Side-chain requirements for a nanobody against a Pseudoclavibacter acylphosphatase

The site on this acylphosphatase, from an unclassified Pseudoclavibacter, poses a problem of mixed chemistry. A helix carrying acidic and aliphatic side chains lies beside a strand with exposed backbone groups and charges of both signs. A binder must cover the nonpolar surface while finding partners for the polar groups around it.

Target sequence: MGRARQVGRARQVGKGCASHPTPTGVFPDFRLGKHNVAMRRVNVIVAGTVQGVGYRFTTAQEAQRLGVSGWVRNLHDGRVEAELEGEEHQVDALLAWMSKGPPYAEVTASRVSERTPKGTEGFRVVR

Starting nanobody: DVQLQASGGGSVQAGGSLRLSCVASQNIFRFFYMGWYRQVPGSQRERVALILSDGTTYAGSVEGRFTISRDNAKNSIYLQMNNLKPEDSAVYYCRALGKGPYWGQGTQVTVSS

Predicted complex (target, then binder):
């Protein structure tokens, strides 16, 4: 039997209110089944003014801050490629940051593909 | 700034089909991905299907029955839902990821036995 998450009750929706605080910063209540946090891995390629502007290094800084593993590298055609592995919300947050990049970067196109998670630890700049 | 408008929900008997549509206020090729999520009261939203630059993924509970598709010219994605089951009843939300996550309004799907 696989694993579950149910959940419950987490946030009752509302909004309002800080209901959440349920304390939203904490994990949802854990039921006896499993609390699963599915890992995702994506490959992303961005184009535009993305080399020579500190993009790889700041991407790595953001990845560390967000808890995302993987790597980032420049491609010979001027694009940047990365692989990002982590929980869905972590990977999404890094992708959202990568759509902006550091000052003077300009992202004009991107492609994202799903990959099988590898259990990568840490994030590094390659090449 | 980005608006997503979902539609196509409704009531249907088990075994039936529905097609959801989501129209974005911007060119959708600028998003990293788009997808459909659903929520039953009292639970967190769960991912149903994603469409990325060169592929799609599905939750296991819907694979083989649901199909996500994209029409860039209409800035839209769709979810074709076939062989619907009562456990598919939920509010369905369209989502896009760009400079941040963007969510559409929900559209209710109700499947009766």

All structures and binding effects here are computed, with none measured experimentally. Numbering is sequential along each chain and follows no antibody scheme. Substitutions always refer to the binder, and each candidate is compared with the parent sequence, the best design up to that point.

The first candidate carries L97V in CDR3, where leucine rests against Asp92 and Leu95 of the target helix. The variant is predicted to bind worse. The pose shifts and valine only grazes both residues, probably because it has less reach.

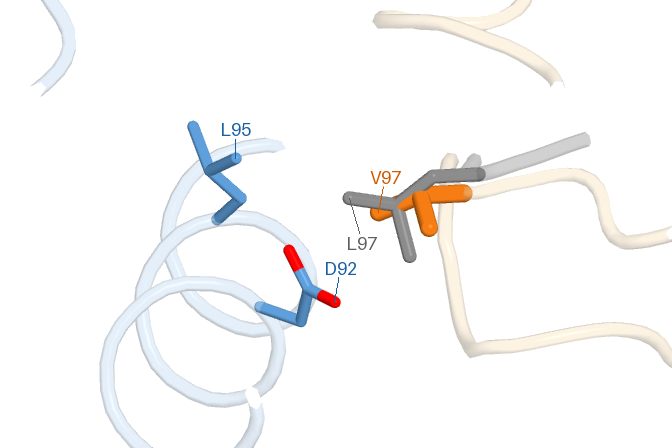
L97V near target Asp92 and Leu95, with the old side chain gray, the new one orange and target residues blue. Throughout, dashed lines are the polar contacts of just the one model drawn; the description keeps to bonds found in a majority of the models.

The next candidate is F29D/F32M/L97V. In the binder's CDR1, Phe29 has no stable contact and Phe32 covers target Leu95, Ser99, Ser110 and Val112, while Leu97 lies on the helix. Predicted binding is diminished in this mutant. Met32 and Val97 keep their predecessors' partners and Asp29 finds none, but the binder's framework Arg47 loses its salt bridge to target Glu88, which may contribute.

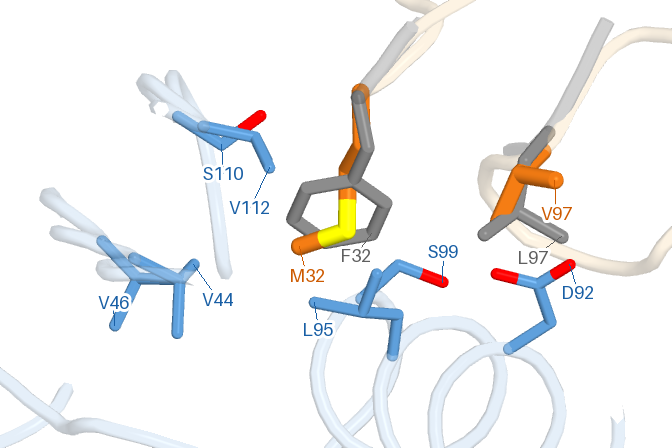
F32M and L97V with target Asp92, Leu95, Ser99, Ser110 and Val112.

Y33A/K99M/G100F replaces CDR1 Tyr33, which packs against and hydrogen-bonds to target Asp92, along with two CDR3 residues that skim the helix around target Ala96. The predicted consequence is greatly weakened binding. No reliable pose emerges, and the three effects cannot be separated.

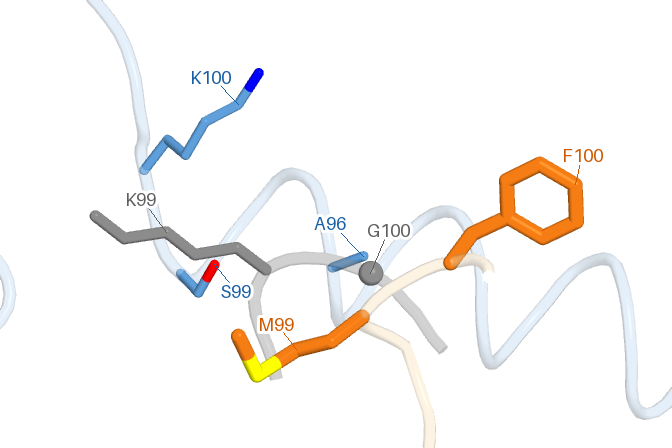
K99M and G100F overlaid on the parent pose near target Ala96, Ser99 and Lys100.

Y33V changes only the tyrosine bonded to target Asp92. Following this substitution, the modelled complex shows severely impaired binding and no dependable pose. Valine has neither the ring nor the hydroxyl, suggesting that the helix contact needs their combination of reach and hydrogen bonding.

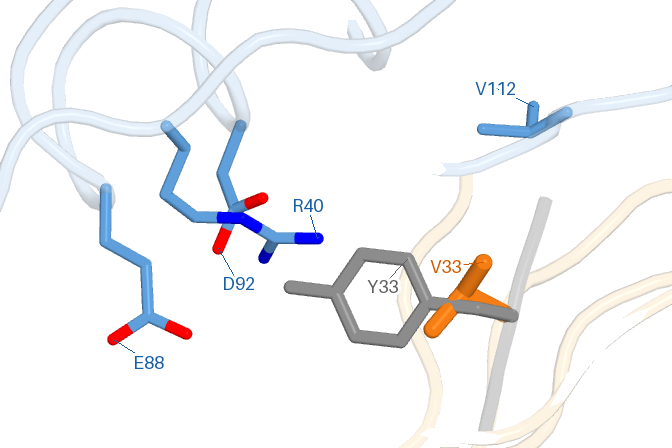
Y33V overlaid on the parent pose near target Arg40, Glu88, Asp92 and Val112.

Y33I/R95Q/K99V alters that tyrosine, the peripheral Lys99, and CDR3 Arg95, which forms a salt bridge with target Asp92. For binding, the combination is predicted to be very harmful. The binder cannot be placed with confidence, plausibly because the target carboxylate loses both polar partners.

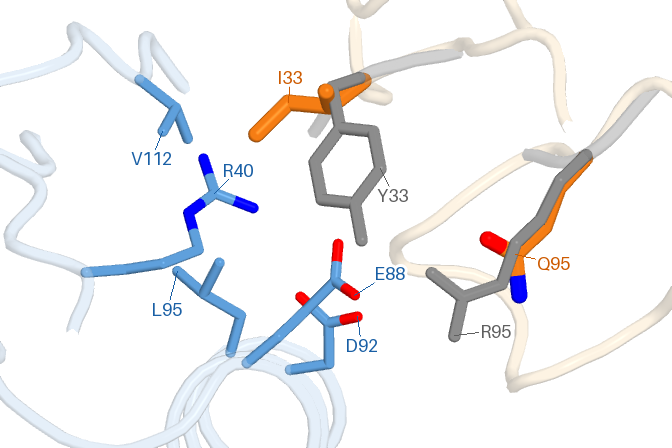
Y33I and R95Q overlaid on the parent pose near target Glu88, Asp92 and Leu95.

S53H/R95L/G98V pairs removal of the same salt bridge with changes to binder Gly98, at the edge of the helix, and CDR2 Ser53. This serine touches target Arg111 and bonds to the Val112 backbone through both its main chain and its side chain. The variant is expected to bind far worse, and it has no reliable pose. Polar contacts to both helix and strand may be disrupted.

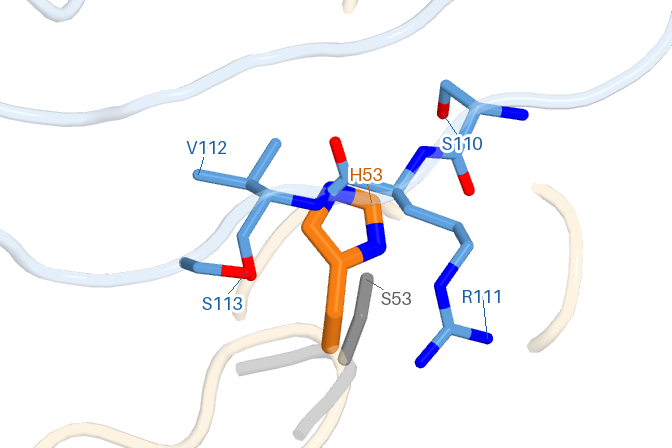
S53H overlaid on the parent pose along target Ser110 to Ser113.

Y33E/S53L/K99I changes the binder's hydrogen-bond donors to target Asp92 and Val112, together with the lightly engaged Lys99. Predicted binding is sharply diminished, and the pose is undetermined. Glutamate would probably repel Asp92, and leucine cannot replace a hydroxyl.

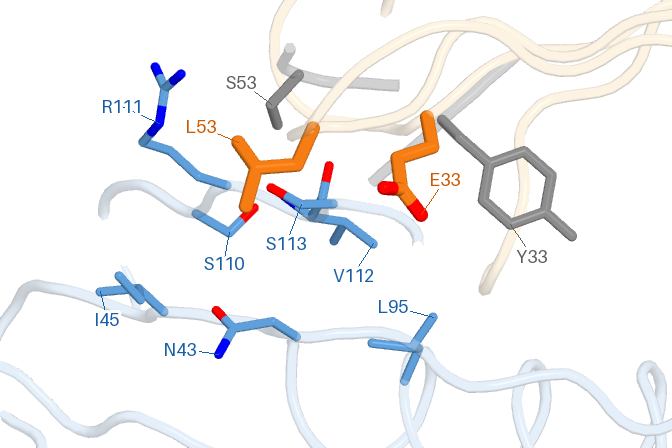
S53L and Y33E overlaid on the parent pose near target Leu95, Arg111 and Val112.

F32M/L52M/D54E alters the phenylalanine between helix and strand and two CDR2 residues. Binder Leu52 lies on target Val112 and Ser113, while Asp54 pairs with target Arg111 and hydrogen-bonds to Ser113. The predicted consequence is strengthened binding, and this becomes the parent sequence. Met32 keeps the same partners, Met52 also reaches target Glu114, and Glu54 trades the salt bridge and Ser113 hydrogen bond for a backbone bond to target Val112. Binder Tyr33 now touches target Leu95. Flexible side chains may let the binder settle more closely, though no single substitution can be credited.

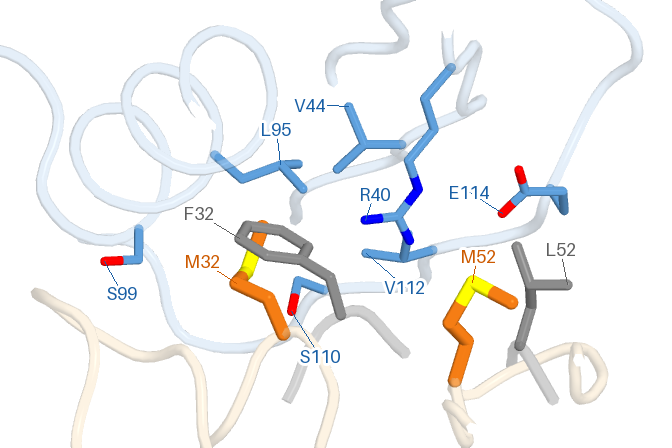
F32M and L52M with target Leu95, Ser99, Ser110, Val112 and Glu114.

E54D reverts the glutamate, which packs against target Ser113 and shares a backbone bond with Val112. Following the reversion, the modelled complex shows impaired binding. Aspartate regains the salt bridge to target Arg111 and the hydrogen bond to Ser113, but the backbone bond is lost. Glutamate is favored in this background, although the contacts do not clearly explain why.

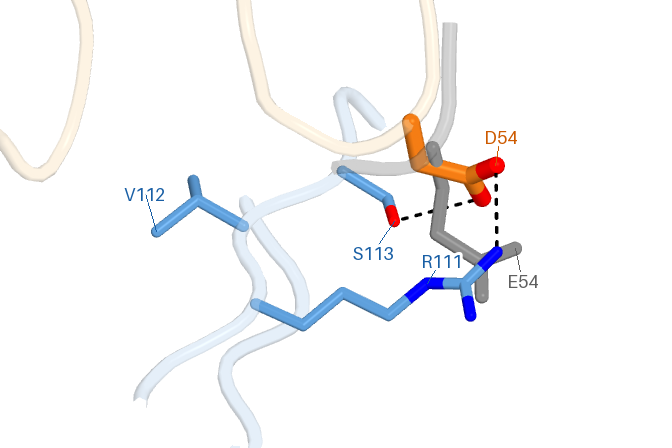
E54D beside target Arg111, Val112 and Ser113.

F31L/Y33T/L97V changes CDR1 Phe31, which brushes target Ser110, and the two binder residues lying on target Asp92 and Leu95. These substitutions are predicted to be very harmful to binding and leave no trustworthy pose. Threonine has a hydroxyl but probably cannot deliver it as far as tyrosine does.

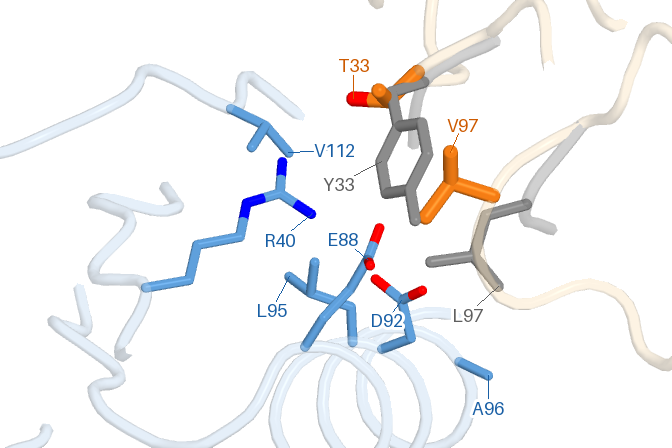
Y33T and L97V overlaid on the parent pose near target Asp92, Leu95 and Ala96.

M52L/L97V/P101V changes the methionine along the target strand, the leucine on the helix, and CDR3 Pro101, which has no lasting contact. The variant is predicted to bind better and becomes the parent sequence. Leu52 gives up target Glu114 and Val97 gives up target Leu95, but Val101 joins Val97 against target Asp92. This added packing may offset the shorter side chain at 97, which was unfavorable alone.

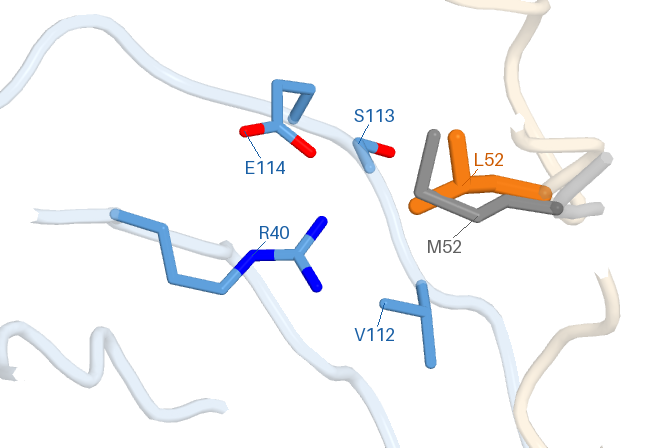
M52L with target Arg40, Val112, Ser113 and Glu114.

Y33L/L52T/E54F replaces the tyrosine, now hydrogen-bonded to both Arg40 and Asp92 of the target, the leucine on the strand, and the glutamate, now paired with target Arg111. Predicted binding is greatly diminished, with no credible pose. The tyrosine's loss could suffice, though the strand substitutions may add to it.

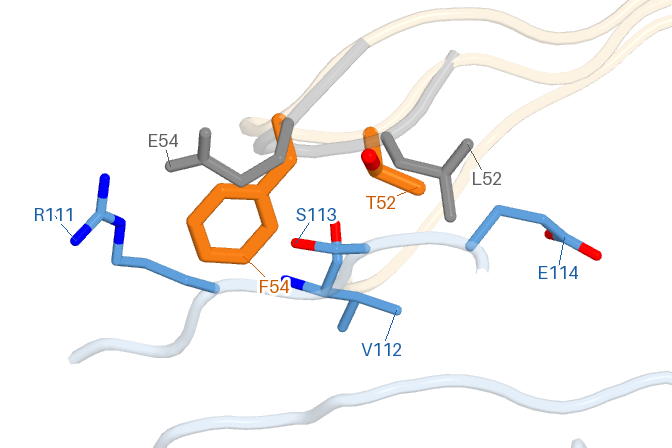
E54F and L52T overlaid on the parent pose along target Arg111 to Glu114.

M32H/L52M/E54Y changes the methionine covering target Leu95 and Val112, together with the same two strand-facing residues. The expected consequence is much weaker binding. His32 hydrogen-bonds to target Ser99, Ser110 and the Leu95 backbone, Met52 reaches target Glu114, and Tyr54 loses the salt bridge and scarcely meets the strand. The new bonds may not repay the burial of a polar ring and the loss of the acid.

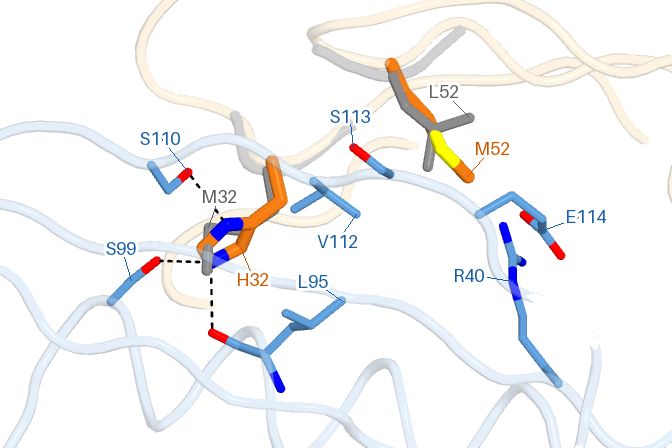
M32H and L52M with target Leu95, Ser99, Ser110, Val112 and Glu114.

L52S/S53Y/K99E alters the two CDR2 residues on target Val112 and the lysine touching target Lys100. Following these substitutions, the modelled complex shows strongly impaired binding. Ser52 bonds to the target Val112 backbone and Glu99 makes a backbone bond to target Ser99, but Tyr53 loses both of serine's bonds to Val112. A bulky ring probably prevents close pairing with the strand.

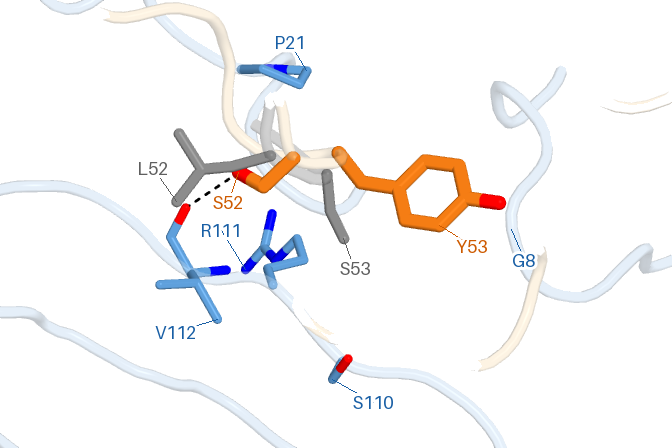
S53Y and L52S near target Ser110, Arg111 and Val112, with the parent binder overlaid on the new pose.

M32F/E54D/T57I replaces the methionine between helix and strand, the glutamate paired with target Arg111, and CDR2 Thr57, which touches target Glu114. For binding, the set is predicted to be very harmful. The binder adopts a different pose, yet Phe32 adds target Val44, Asp54 keeps the salt bridge, and Ile57 still meets target Glu114. These contacts do not account for the loss.

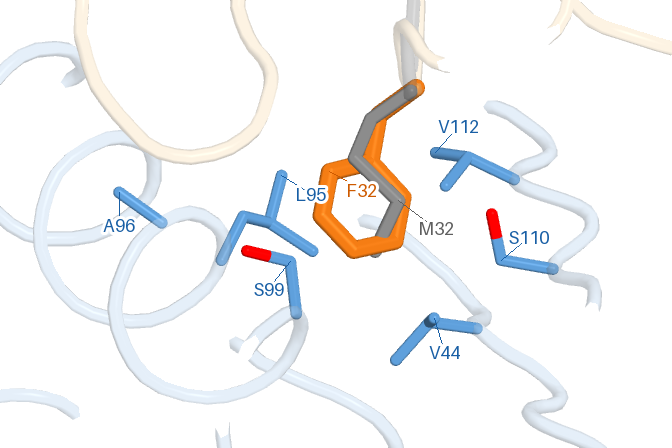
M32F near target Val44, Leu95 and Val112, with the parent binder overlaid on the new pose.

F29D/E54D/T56P shortens the acid paired with target Arg111 and changes CDR1 Phe29 and CDR2 Thr56, neither of which has a persistent contact. The variant is predicted to bind better and becomes the parent sequence. Asp54 packs against target Ser113 without a salt bridge, and binder Leu52 takes over target Glu114 from Thr57. Asp29 and Pro56 form no stable contacts, so any benefit from them is presumably indirect, perhaps through loop shape.

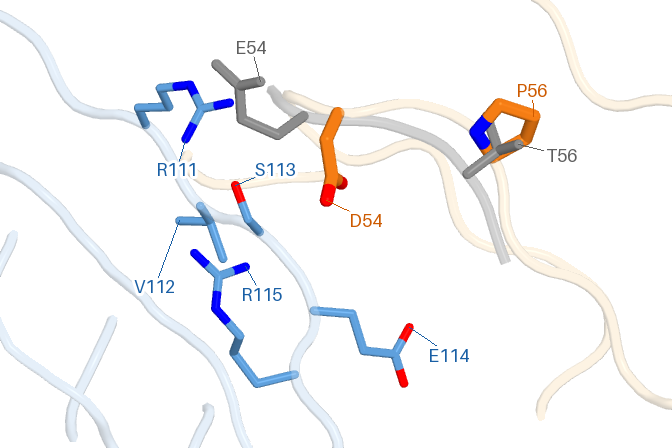
E54D and T56P beside target Arg111 to Arg115.

G98Y adds a ring in CDR3 where glycine makes a backbone hydrogen bond to target Ser99. Predicted binding is enhanced, and the substitution is carried forward. Tyr98 only brushes target Leu95, Ala96 and Ser99, and the backbone bonds from binder positions 98 and 99 disappear. Binder Arg30, however, now packs against target Thr108, so the gain may come from the shifted pose.

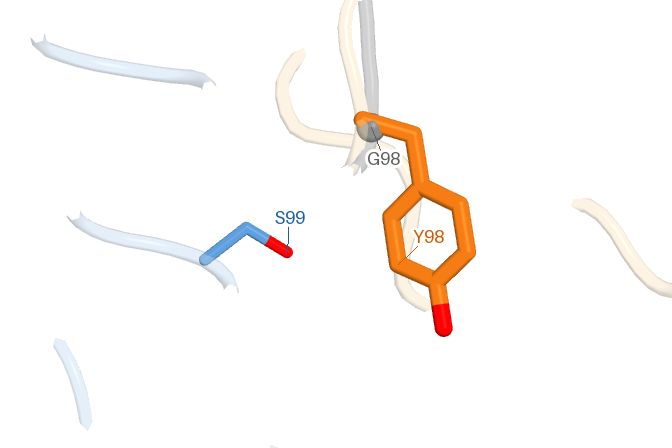
G98Y beside target Ser99.

Y33W/L52I/S53N changes the tyrosine on target Asp92, the leucine spanning target Val112 to Glu114, and the serine bonded to the strand. The predicted consequence is greatly weakened binding. Trp33 packs against target Arg40, Val42, Leu95 and Val112 but abandons Asp92. Ile52 retains only target Ser113, and Asn53 keeps a side-chain bond to target Val112 but loses the main-chain pairing. Extra bulk apparently cannot replace the lost interactions.

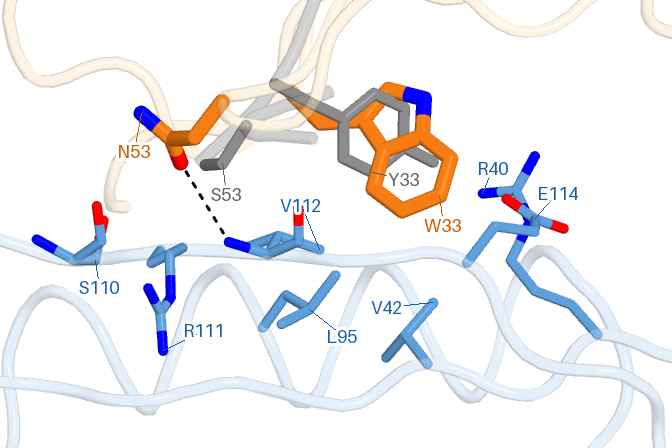
Y33W and S53N with target Arg40, Val42, Leu95, Arg111 and Val112.

The best design is therefore the G98Y candidate, which differs from the start by F29D/F32M/T56P/L97V/G98Y/P101V. It has a confidently modelled interface and is predicted to bind far better than the starting nanobody.

Final sequence: DVQLQASGGGSVQAGGSLRLSCVASQNIDRFMYMGWYRQVPGSQRERVALILSDGPTYAGSVEGRFTISRDNAKNSIYLQMNNLKPEDSAVYYCRAVYKGVYWGQGTQVTVSS

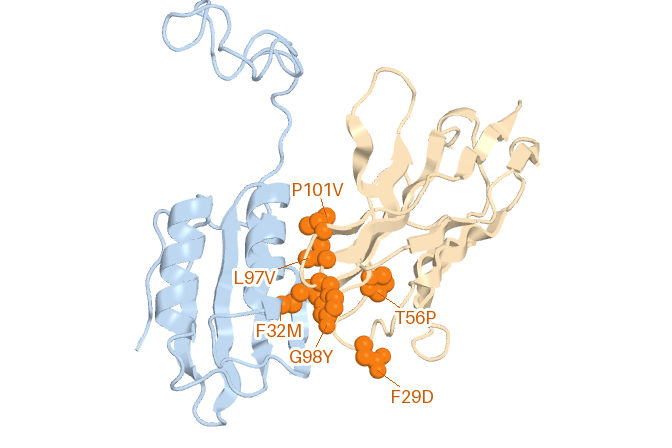
The final complex, with the target pale blue, the binder pale orange and side chains that differ from the start as orange spheres.

The predictions favor a binder that grips helix and strand together. On the helix, target Asp92 takes a hydrogen bond from Tyr33 and a salt bridge from Arg95, with Val97 and Val101 packed alongside, while target Glu88 pairs with framework Tyr37 and Arg47. Between helix and strand, binder position 32 suits a flexible nonpolar side chain, with methionine touching target Val44, Leu95, Met98 and Val112. Along the strand, the preference is for leucine or methionine at binder position 52, a small serine at 53 to bond with the target Val112 backbone, and an acid at 54 whose best length depends on its background. At the rim, binder Arg30 engages target Thr108, and tyrosine is favored over glycine at 98.

The clearest change to avoid is replacement of binder Tyr33. Removing Arg95, enlarging Ser53, or placing histidine at 32 or an aromatic ring at 54 also accompanies large predicted losses, although each is tested only in combination. An added hydrogen bond or salt bridge does not by itself ensure better predicted binding at this site.